# Editing a nanobody against YtxJ

The target is YtxJ, a redox-active protein of the bacillithiol system, from Membranihabitans.

Target sequence: MKNIKELQSTEDLDLLIERSKEKPQIIFKHSTSCSISAFVKNRVYKQLKSDSQDLDFNYLDLIQYRNISNLIADRFQVIHESPQIIVVSKGQSIYNASHLDISMDALPVVLEKIS

Starting nanobody (VHH): QVQLQESGGGLVQAGGSLKLSCTASGLTISAVSMGWFRQIARKKREFVASISSSTGSTNYLDSVKGRFIISRDDAKNTLYLQMNSLKPEDTAVYYCAAMGPSTDSDEEGFVLYWGQGTQVTVSS

The site on the target spans the loop S31 to C34, helical residues from S35 to K46, and nearby residues including L62, I63, R66, H80, H99 and L100. Numbering is sequential along each chain, without an antibody scheme.

All structures, gains and losses described here are computational estimates, not measurements. Each variant is built on the best design so far, called the current lead. Initially that is the starting nanobody, which the model cannot place reliably on the target.

## S57->T + E108->D + G109->D

Per the model, binding after S57->T + E108->D + G109->D moves downward. The edits add a methyl group in CDR2 and shorten one CDR3 acid while adding another. Neither design docks convincingly, so contacts cannot explain the loss.

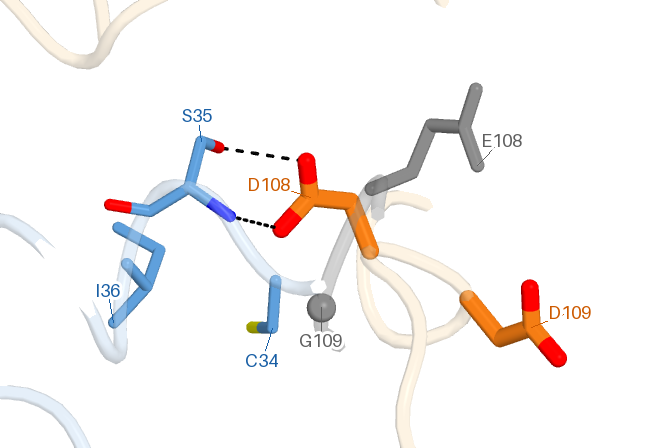
E108->D + G109->D near target C34, S35 and I36, with old side chains gray, new ones orange and target residues blue. Only one of the repeated predictions is pictured each time, with dashes for its possible hydrogen bonds; the text follows the consensus of the predictions, so the two can differ.

## S50->L

Were the binder to take on S50->L, the predicted result would be weaker binding. Leucine replaces a small polar CDR2 side chain and may be too bulky, though no dependable pose confirms this.

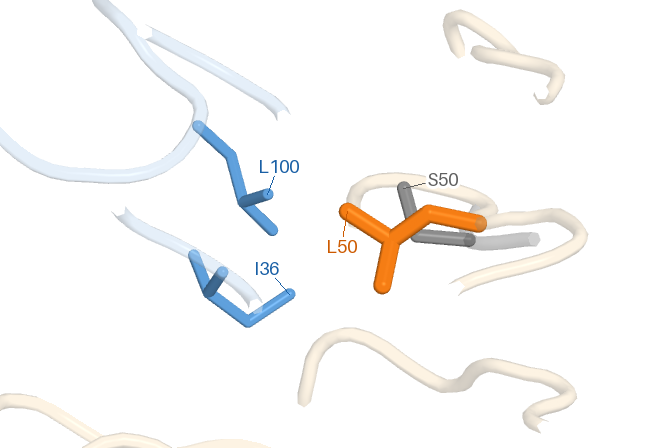
S50->L with target I36 and L100.

## D106->K

The D106->K variant is one to drop: it is predicted to bind worse. It reverses a CDR3 charge, hinting that the acid is useful, but the binder's placement remains uncertain.

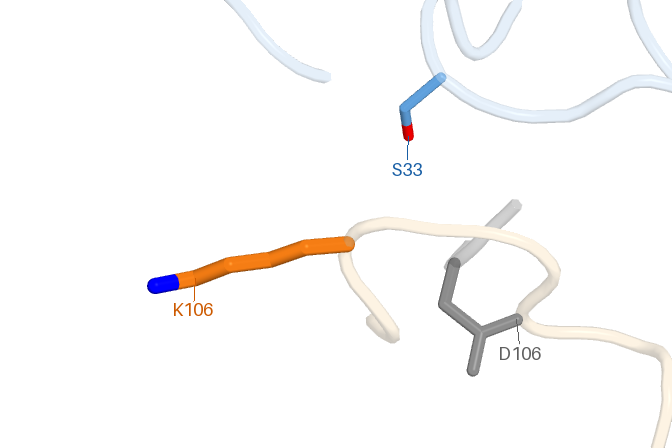
D106->K with target S33.

## N59->S + S105->Q

Modelled binding falls after N59->S + S105->Q. CDR2 loses an amide and CDR3 gains one, with no trustworthy contacts to show which matters.

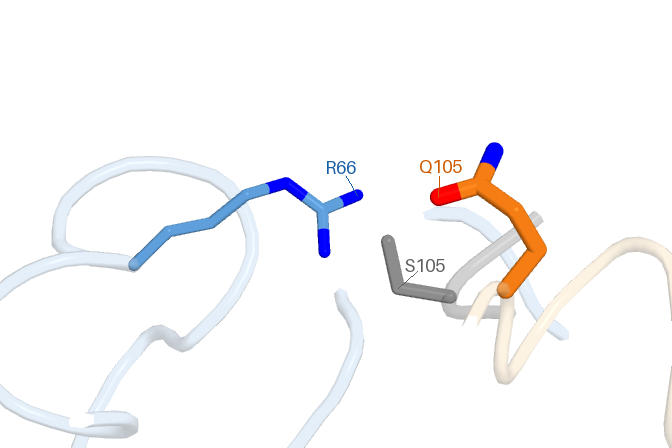
S105->Q with target R66, the old binder laid onto the new pose.

## D106->Y

Adopting D106->Y would be expected to weaken binding. The pose is still unresolved, but an aromatic ring and a positive charge have now both fared worse than aspartate. The starting design remains the current lead.

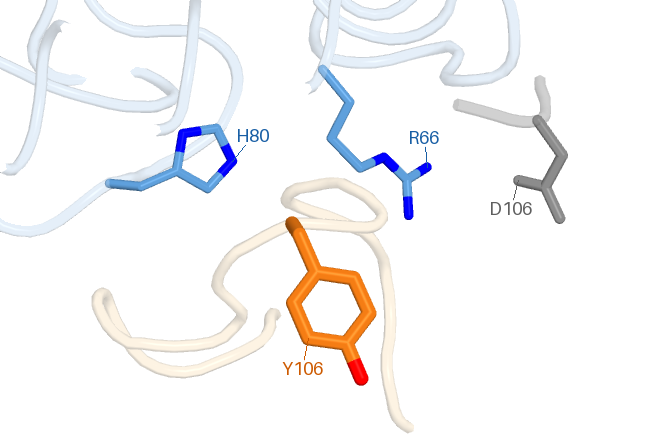
D106->Y with target R66 and H80, the old binder laid onto the new pose.

## I29->V + G109->D + F110->Y

The I29->V + G109->D + F110->Y variant is a keeper, predicted to bind better, and becomes the current lead. A credible pose emerges. In CDR3, D109 rests against target C34, S35 and I36, hydrogen bonding to the backbone of the latter two and to the S35 side chain.

Backbone NH groups at the start of a helix often lack partners, so aspartate plausibly caps this one. Binder V29, in CDR1, and Y110 make no lasting target contact, but the gain belongs to the edits as a group.

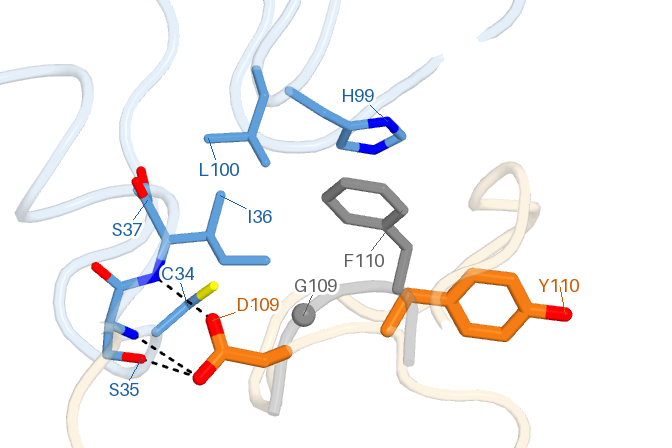
G109->D + F110->Y with target C34 to S37, H99 and L100.

## S50->R + D109->M

Computed binding drops sharply after S50->R + D109->M, and the pose dissolves. Methionine cannot reproduce the aspartate's hydrogen bonds to target S35 and I36, while arginine puts bulk and charge where serine only grazes target L100. Either could be responsible.

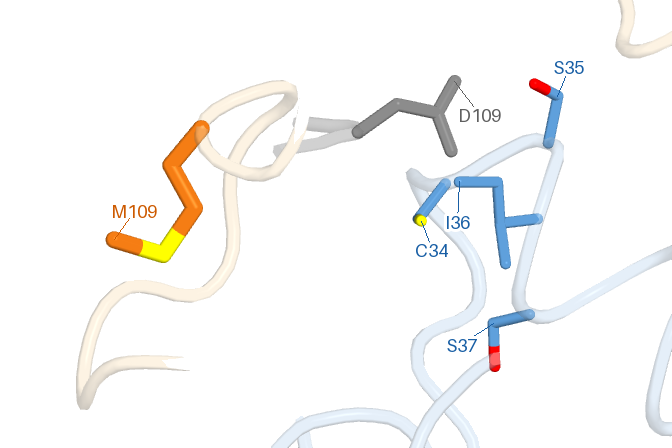
D109->M with target C34 to S37, the variant laid onto the earlier pose.

## D106->I + E107->T + E108->I

With D106->I + E107->T + E108->I, the binder would suffer a large predicted loss of binding. In the current lead, D106 and E107 both form salt bridges with target R66. Binder D106 also hydrogen bonds to target H80, whereas E108 merely brushes target C34. Stripping out these acids leaves no reliable pose, probably in part because the target's arginine loses its partners.

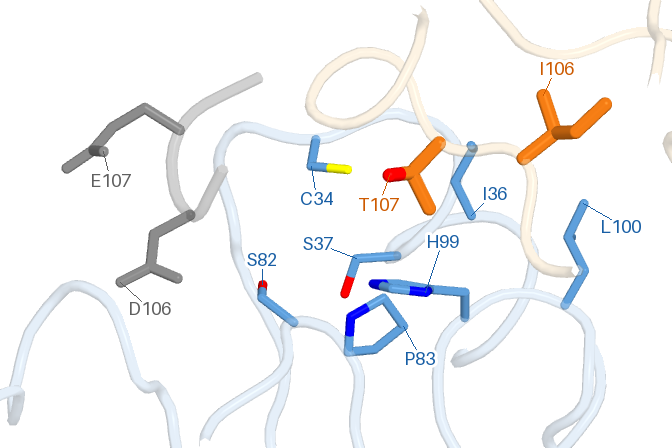
D106->I + E107->T with target C34, I36, S82, H99 and L100, the variant laid onto the earlier pose.

## D109->G + L112->S

The D109->G + L112->S variant is worth keeping, with better predicted binding, and is now the current lead. Glycine gives up the hydrogen bonds to target S35 and I36, retaining a faint touch on C34. Binder position 112, in CDR3, has no consistent target contact before or after.

Elsewhere, binder K44 gains a hydrogen bond to the backbone of target T32, binder M99 settles against target I36, and binder D106 adds a backbone hydrogen bond with target S33. These may offset the lost bonds, but this variant cannot tell us which edit helps.

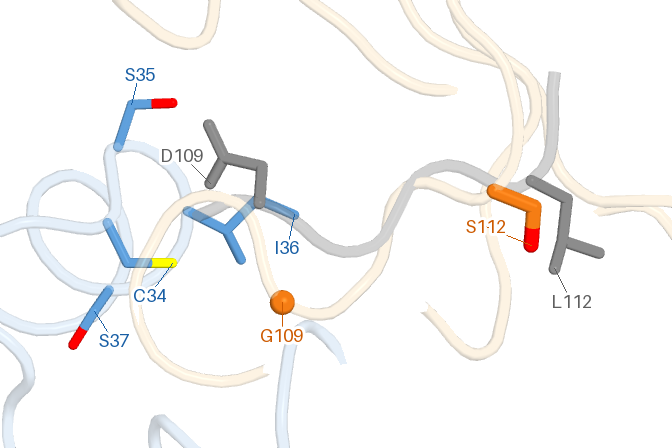
D109->G + L112->S with target C34 to S37.

## G109->W

Per the model, G109->W sends binding steeply downward. Glycine's light contact with target C34 gives way to an undefined pose. The large indole ring probably does not fit beside the start of the helix.

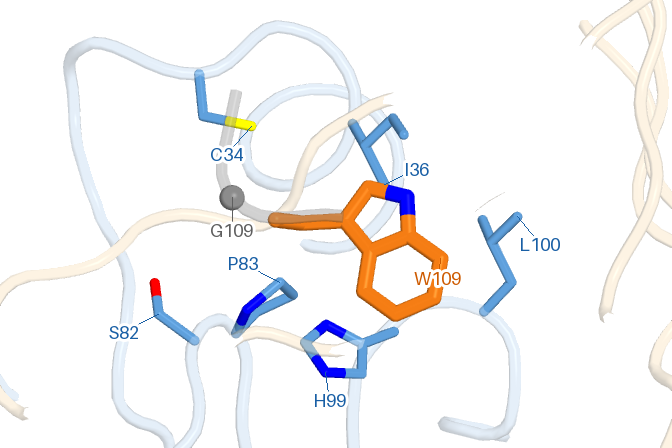
G109->W with target C34, I36, S82, P83, H99 and L100.

## S50->L on the current lead

Were the current lead to take on S50->L, predicted binding would be far weaker. Serine only skims target L100, so leucine might seem a natural hydrophobic partner, yet the model can no longer place the binder. A light contact need not mean spare room.

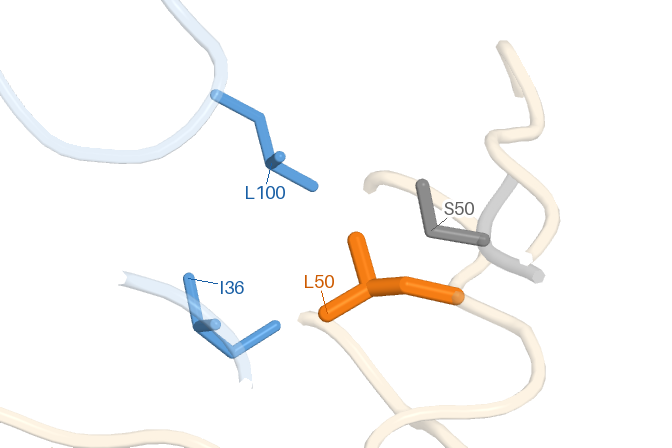
S50->L with target I36 and L100.

## N59->G

The N59->G variant is dropped, as it is predicted to bind far worse. In CDR2, N59 lies against target F39 and hydrogen bonds to target R43. Glycine has no side chain for either job, and the pose is lost. This single edit suggests those contacts matter, although added backbone flexibility may contribute.

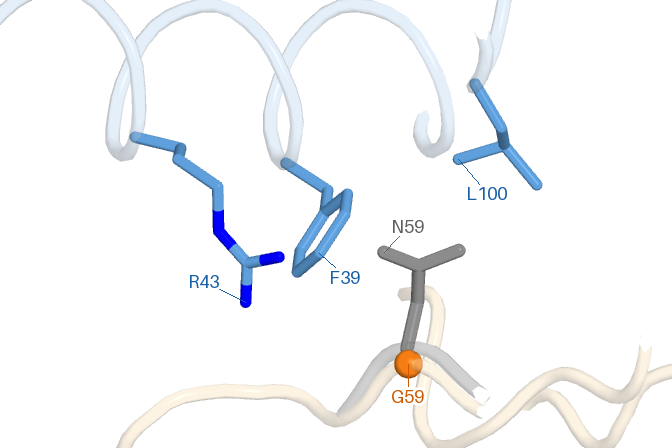
N59->G with target F39, R43 and L100, the variant laid onto the earlier pose.

## D106->Y + E107->D

Modelled binding declines after D106->Y + E107->D. Binder D106 has a salt bridge with target R66 and backbone hydrogen bonds with target S31 and S33; tyrosine makes only glancing contact with target S33, I63 and R66.

At binder position 107, light contact with target S33 and C34 becomes a backbone hydrogen bond with S33. Binder F37 gains contact with target S35, but binder D62 loses its hydrogen bond to target N42. The new contacts apparently cannot repay the lost ones.

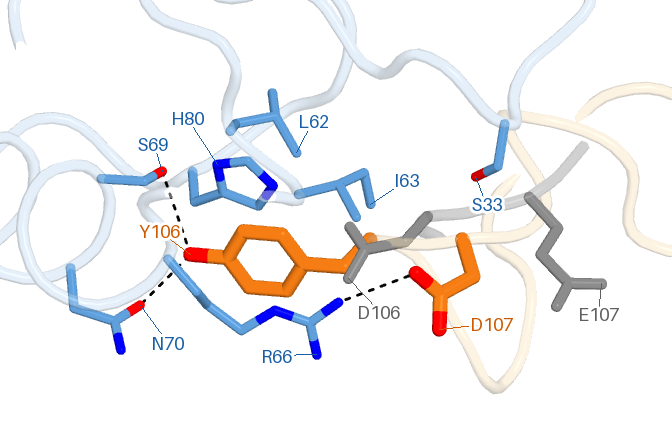
D106->Y + E107->D with target S33, L62, I63, R66 and H80.

## N59->Y + S105->T + D106->M

Taking on N59->Y + S105->T + D106->M would bring a large computed loss of binding, with no settled pose. The edits remove both the amide that meets target R43 and the acid that meets target R66. These seem likelier causes than the change at binder S105, which hardly reaches target S82.

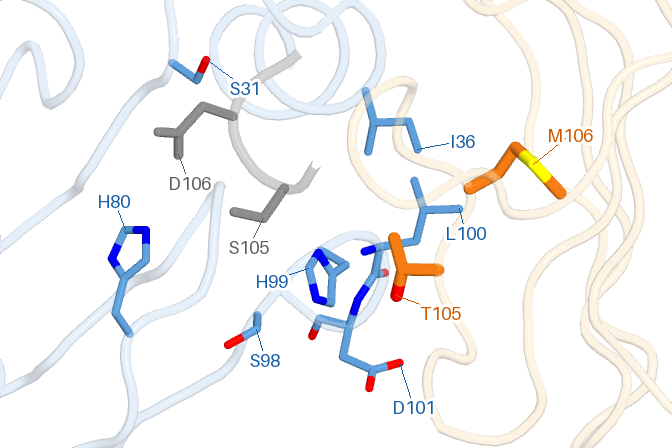
S105->T + D106->M with target S31, I36, H80, H99 and L100, the variant laid onto the earlier pose.

## D106->M + E107->Y + E108->Q

The D106->M + E107->Y + E108->Q variant is discarded: predicted binding is much worse, and docking becomes unreliable. In the current lead, D106 pairs with target R66, E107 grazes target S33 and C34, and E108 hydrogen bonds to the backbone and side chain of target S35. Neutralizing this stretch probably weakens its hold on both the arginine and the helix.

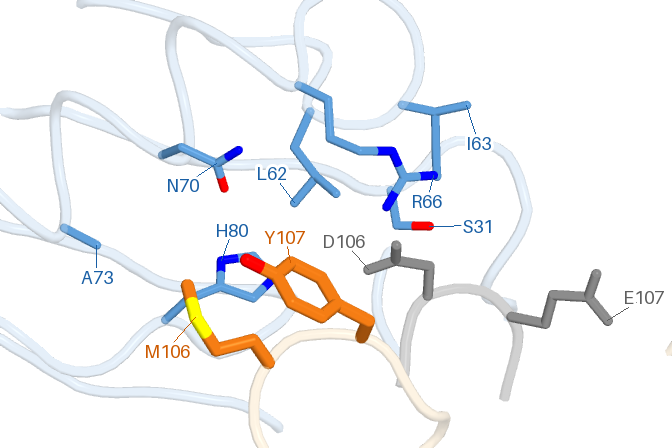
D106->M + E107->Y with target S31, L62, I63, R66 and H80, the variant laid onto the earlier pose.

## S50->V

Per the model, binding plunges after S50->V. Valine is smaller than leucine, yet it too leaves no credible pose. Serine's marginal contact with target L100 does not explain such sensitivity.

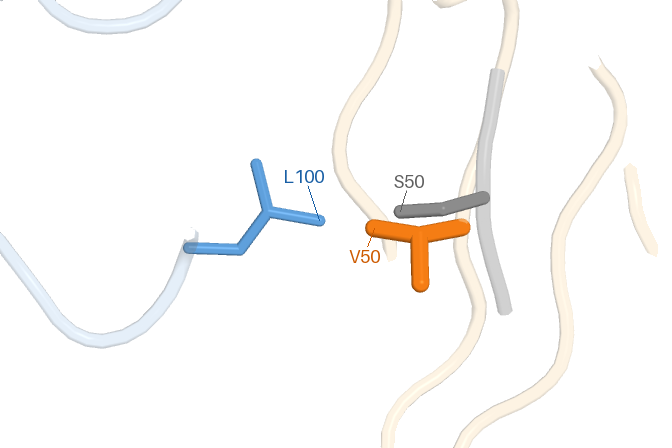
S50->V with target L100.

## S50->T + E107->D

Were the binder to adopt S50->T + E107->D, the expected result would be much weaker binding. Both edits are conservative and affect only light contacts, with target L100, S33 and C34, yet the pose falls apart. An earlier variant with E107->D keeps its pose, so suspicion leans toward threonine's extra methyl group, without proof.

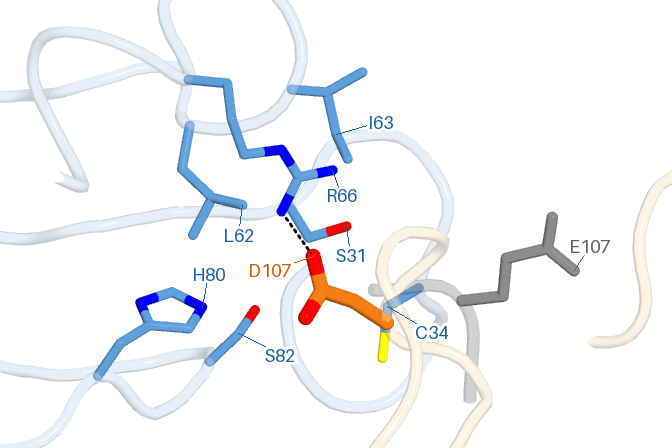
E107->D with target S31, C34, L62, I63, R66, H80 and S82.

## S50->I

The S50->I variant is set aside, with far worse predicted binding and no dependable pose. Every replacement tried at this position facing target L100 is larger than serine, which suggests tight space, perhaps within the binder itself.

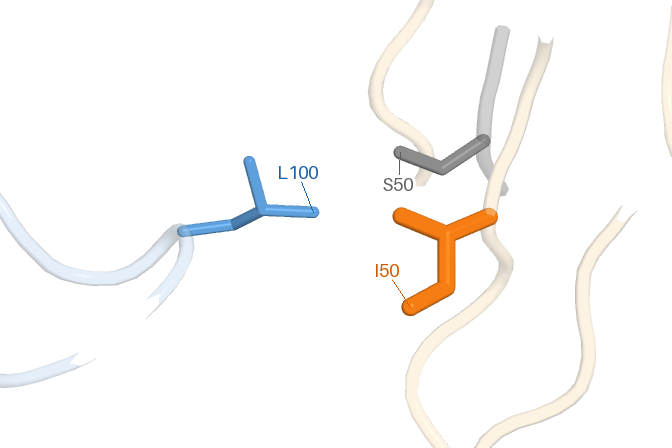
S50->I with target L100.

## G109->D

Per the model, binding after G109->D moves strongly upward, making this variant the current lead. Aspartate again nestles against target C34, S35 and I36, restoring hydrogen bonds to the S35 and I36 backbone and the S35 side chain. Binder D106 loses its backbone hydrogen bond with target S33, apparently a small price.

Here the edit stands alone and earns the credit, consistent with helix capping. Its presence in the losing first variant, and its removal in a winning one, show how accompanying edits can mask an effect.

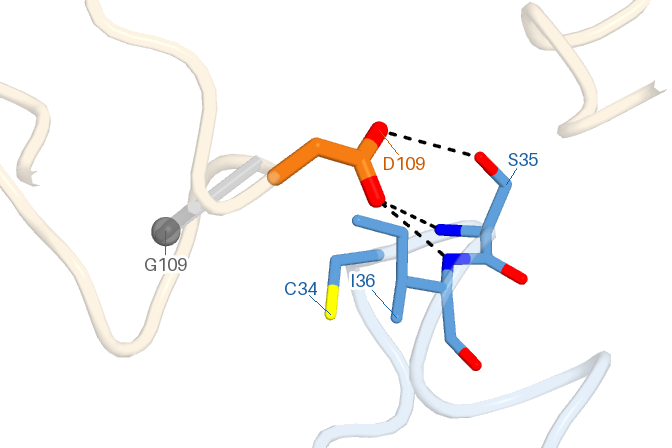
G109->D with target C34, S35 and I36.

## The resulting design: I29->V + G109->D + F110->Y + L112->S

The best design overall: QVQLQESGGGLVQAGGSLKLSCTASGLTVSAVSMGWFRQIARKKREFVASISSSTGSTNYLDSVKGRFIISRDDAKNTLYLQMNSLKPEDTAVYYCAAMGPSTDSDEEDYVSYWGQGTQVTVSS

It has a confidently modelled interface and is predicted to bind far better than the start. Only L112->S separates it from the earlier lead carrying D109, implying that this edit helps, though no direct contact explains why.

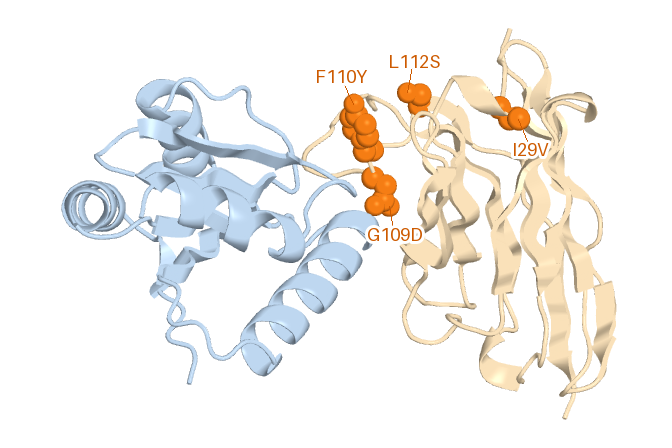
The whole final complex, with the target pale blue, the binder pale orange and side chains that differ from the start as orange spheres.

## What this target wants from a binder

The predictions favor an acidic CDR3. A short carboxylate at binder position 109 suits the start of the target helix at S35 and I36. Binder D106 and E107 pair with target R66, and D106 also engages target S31, L62 and H80; the evidence for keeping D106 is the stronger. In CDR2, the predictions favor the N59 amide against target F39 and R43, and a small serine at position 50.

Around these, binder F37 and M99 cover target I36, binder F47 meets target S35, F39 and L100, and binder Y110 lies against target H99. Binder D62 hydrogen bonds to target N42 and forms a salt bridge with target K46. None of these supporting residues is tested alone.

The predictions argue against enlarging binder position 50, removing the side chain at 59, putting bulk at 109, or neutralizing the acidic stretch from 106 to 108.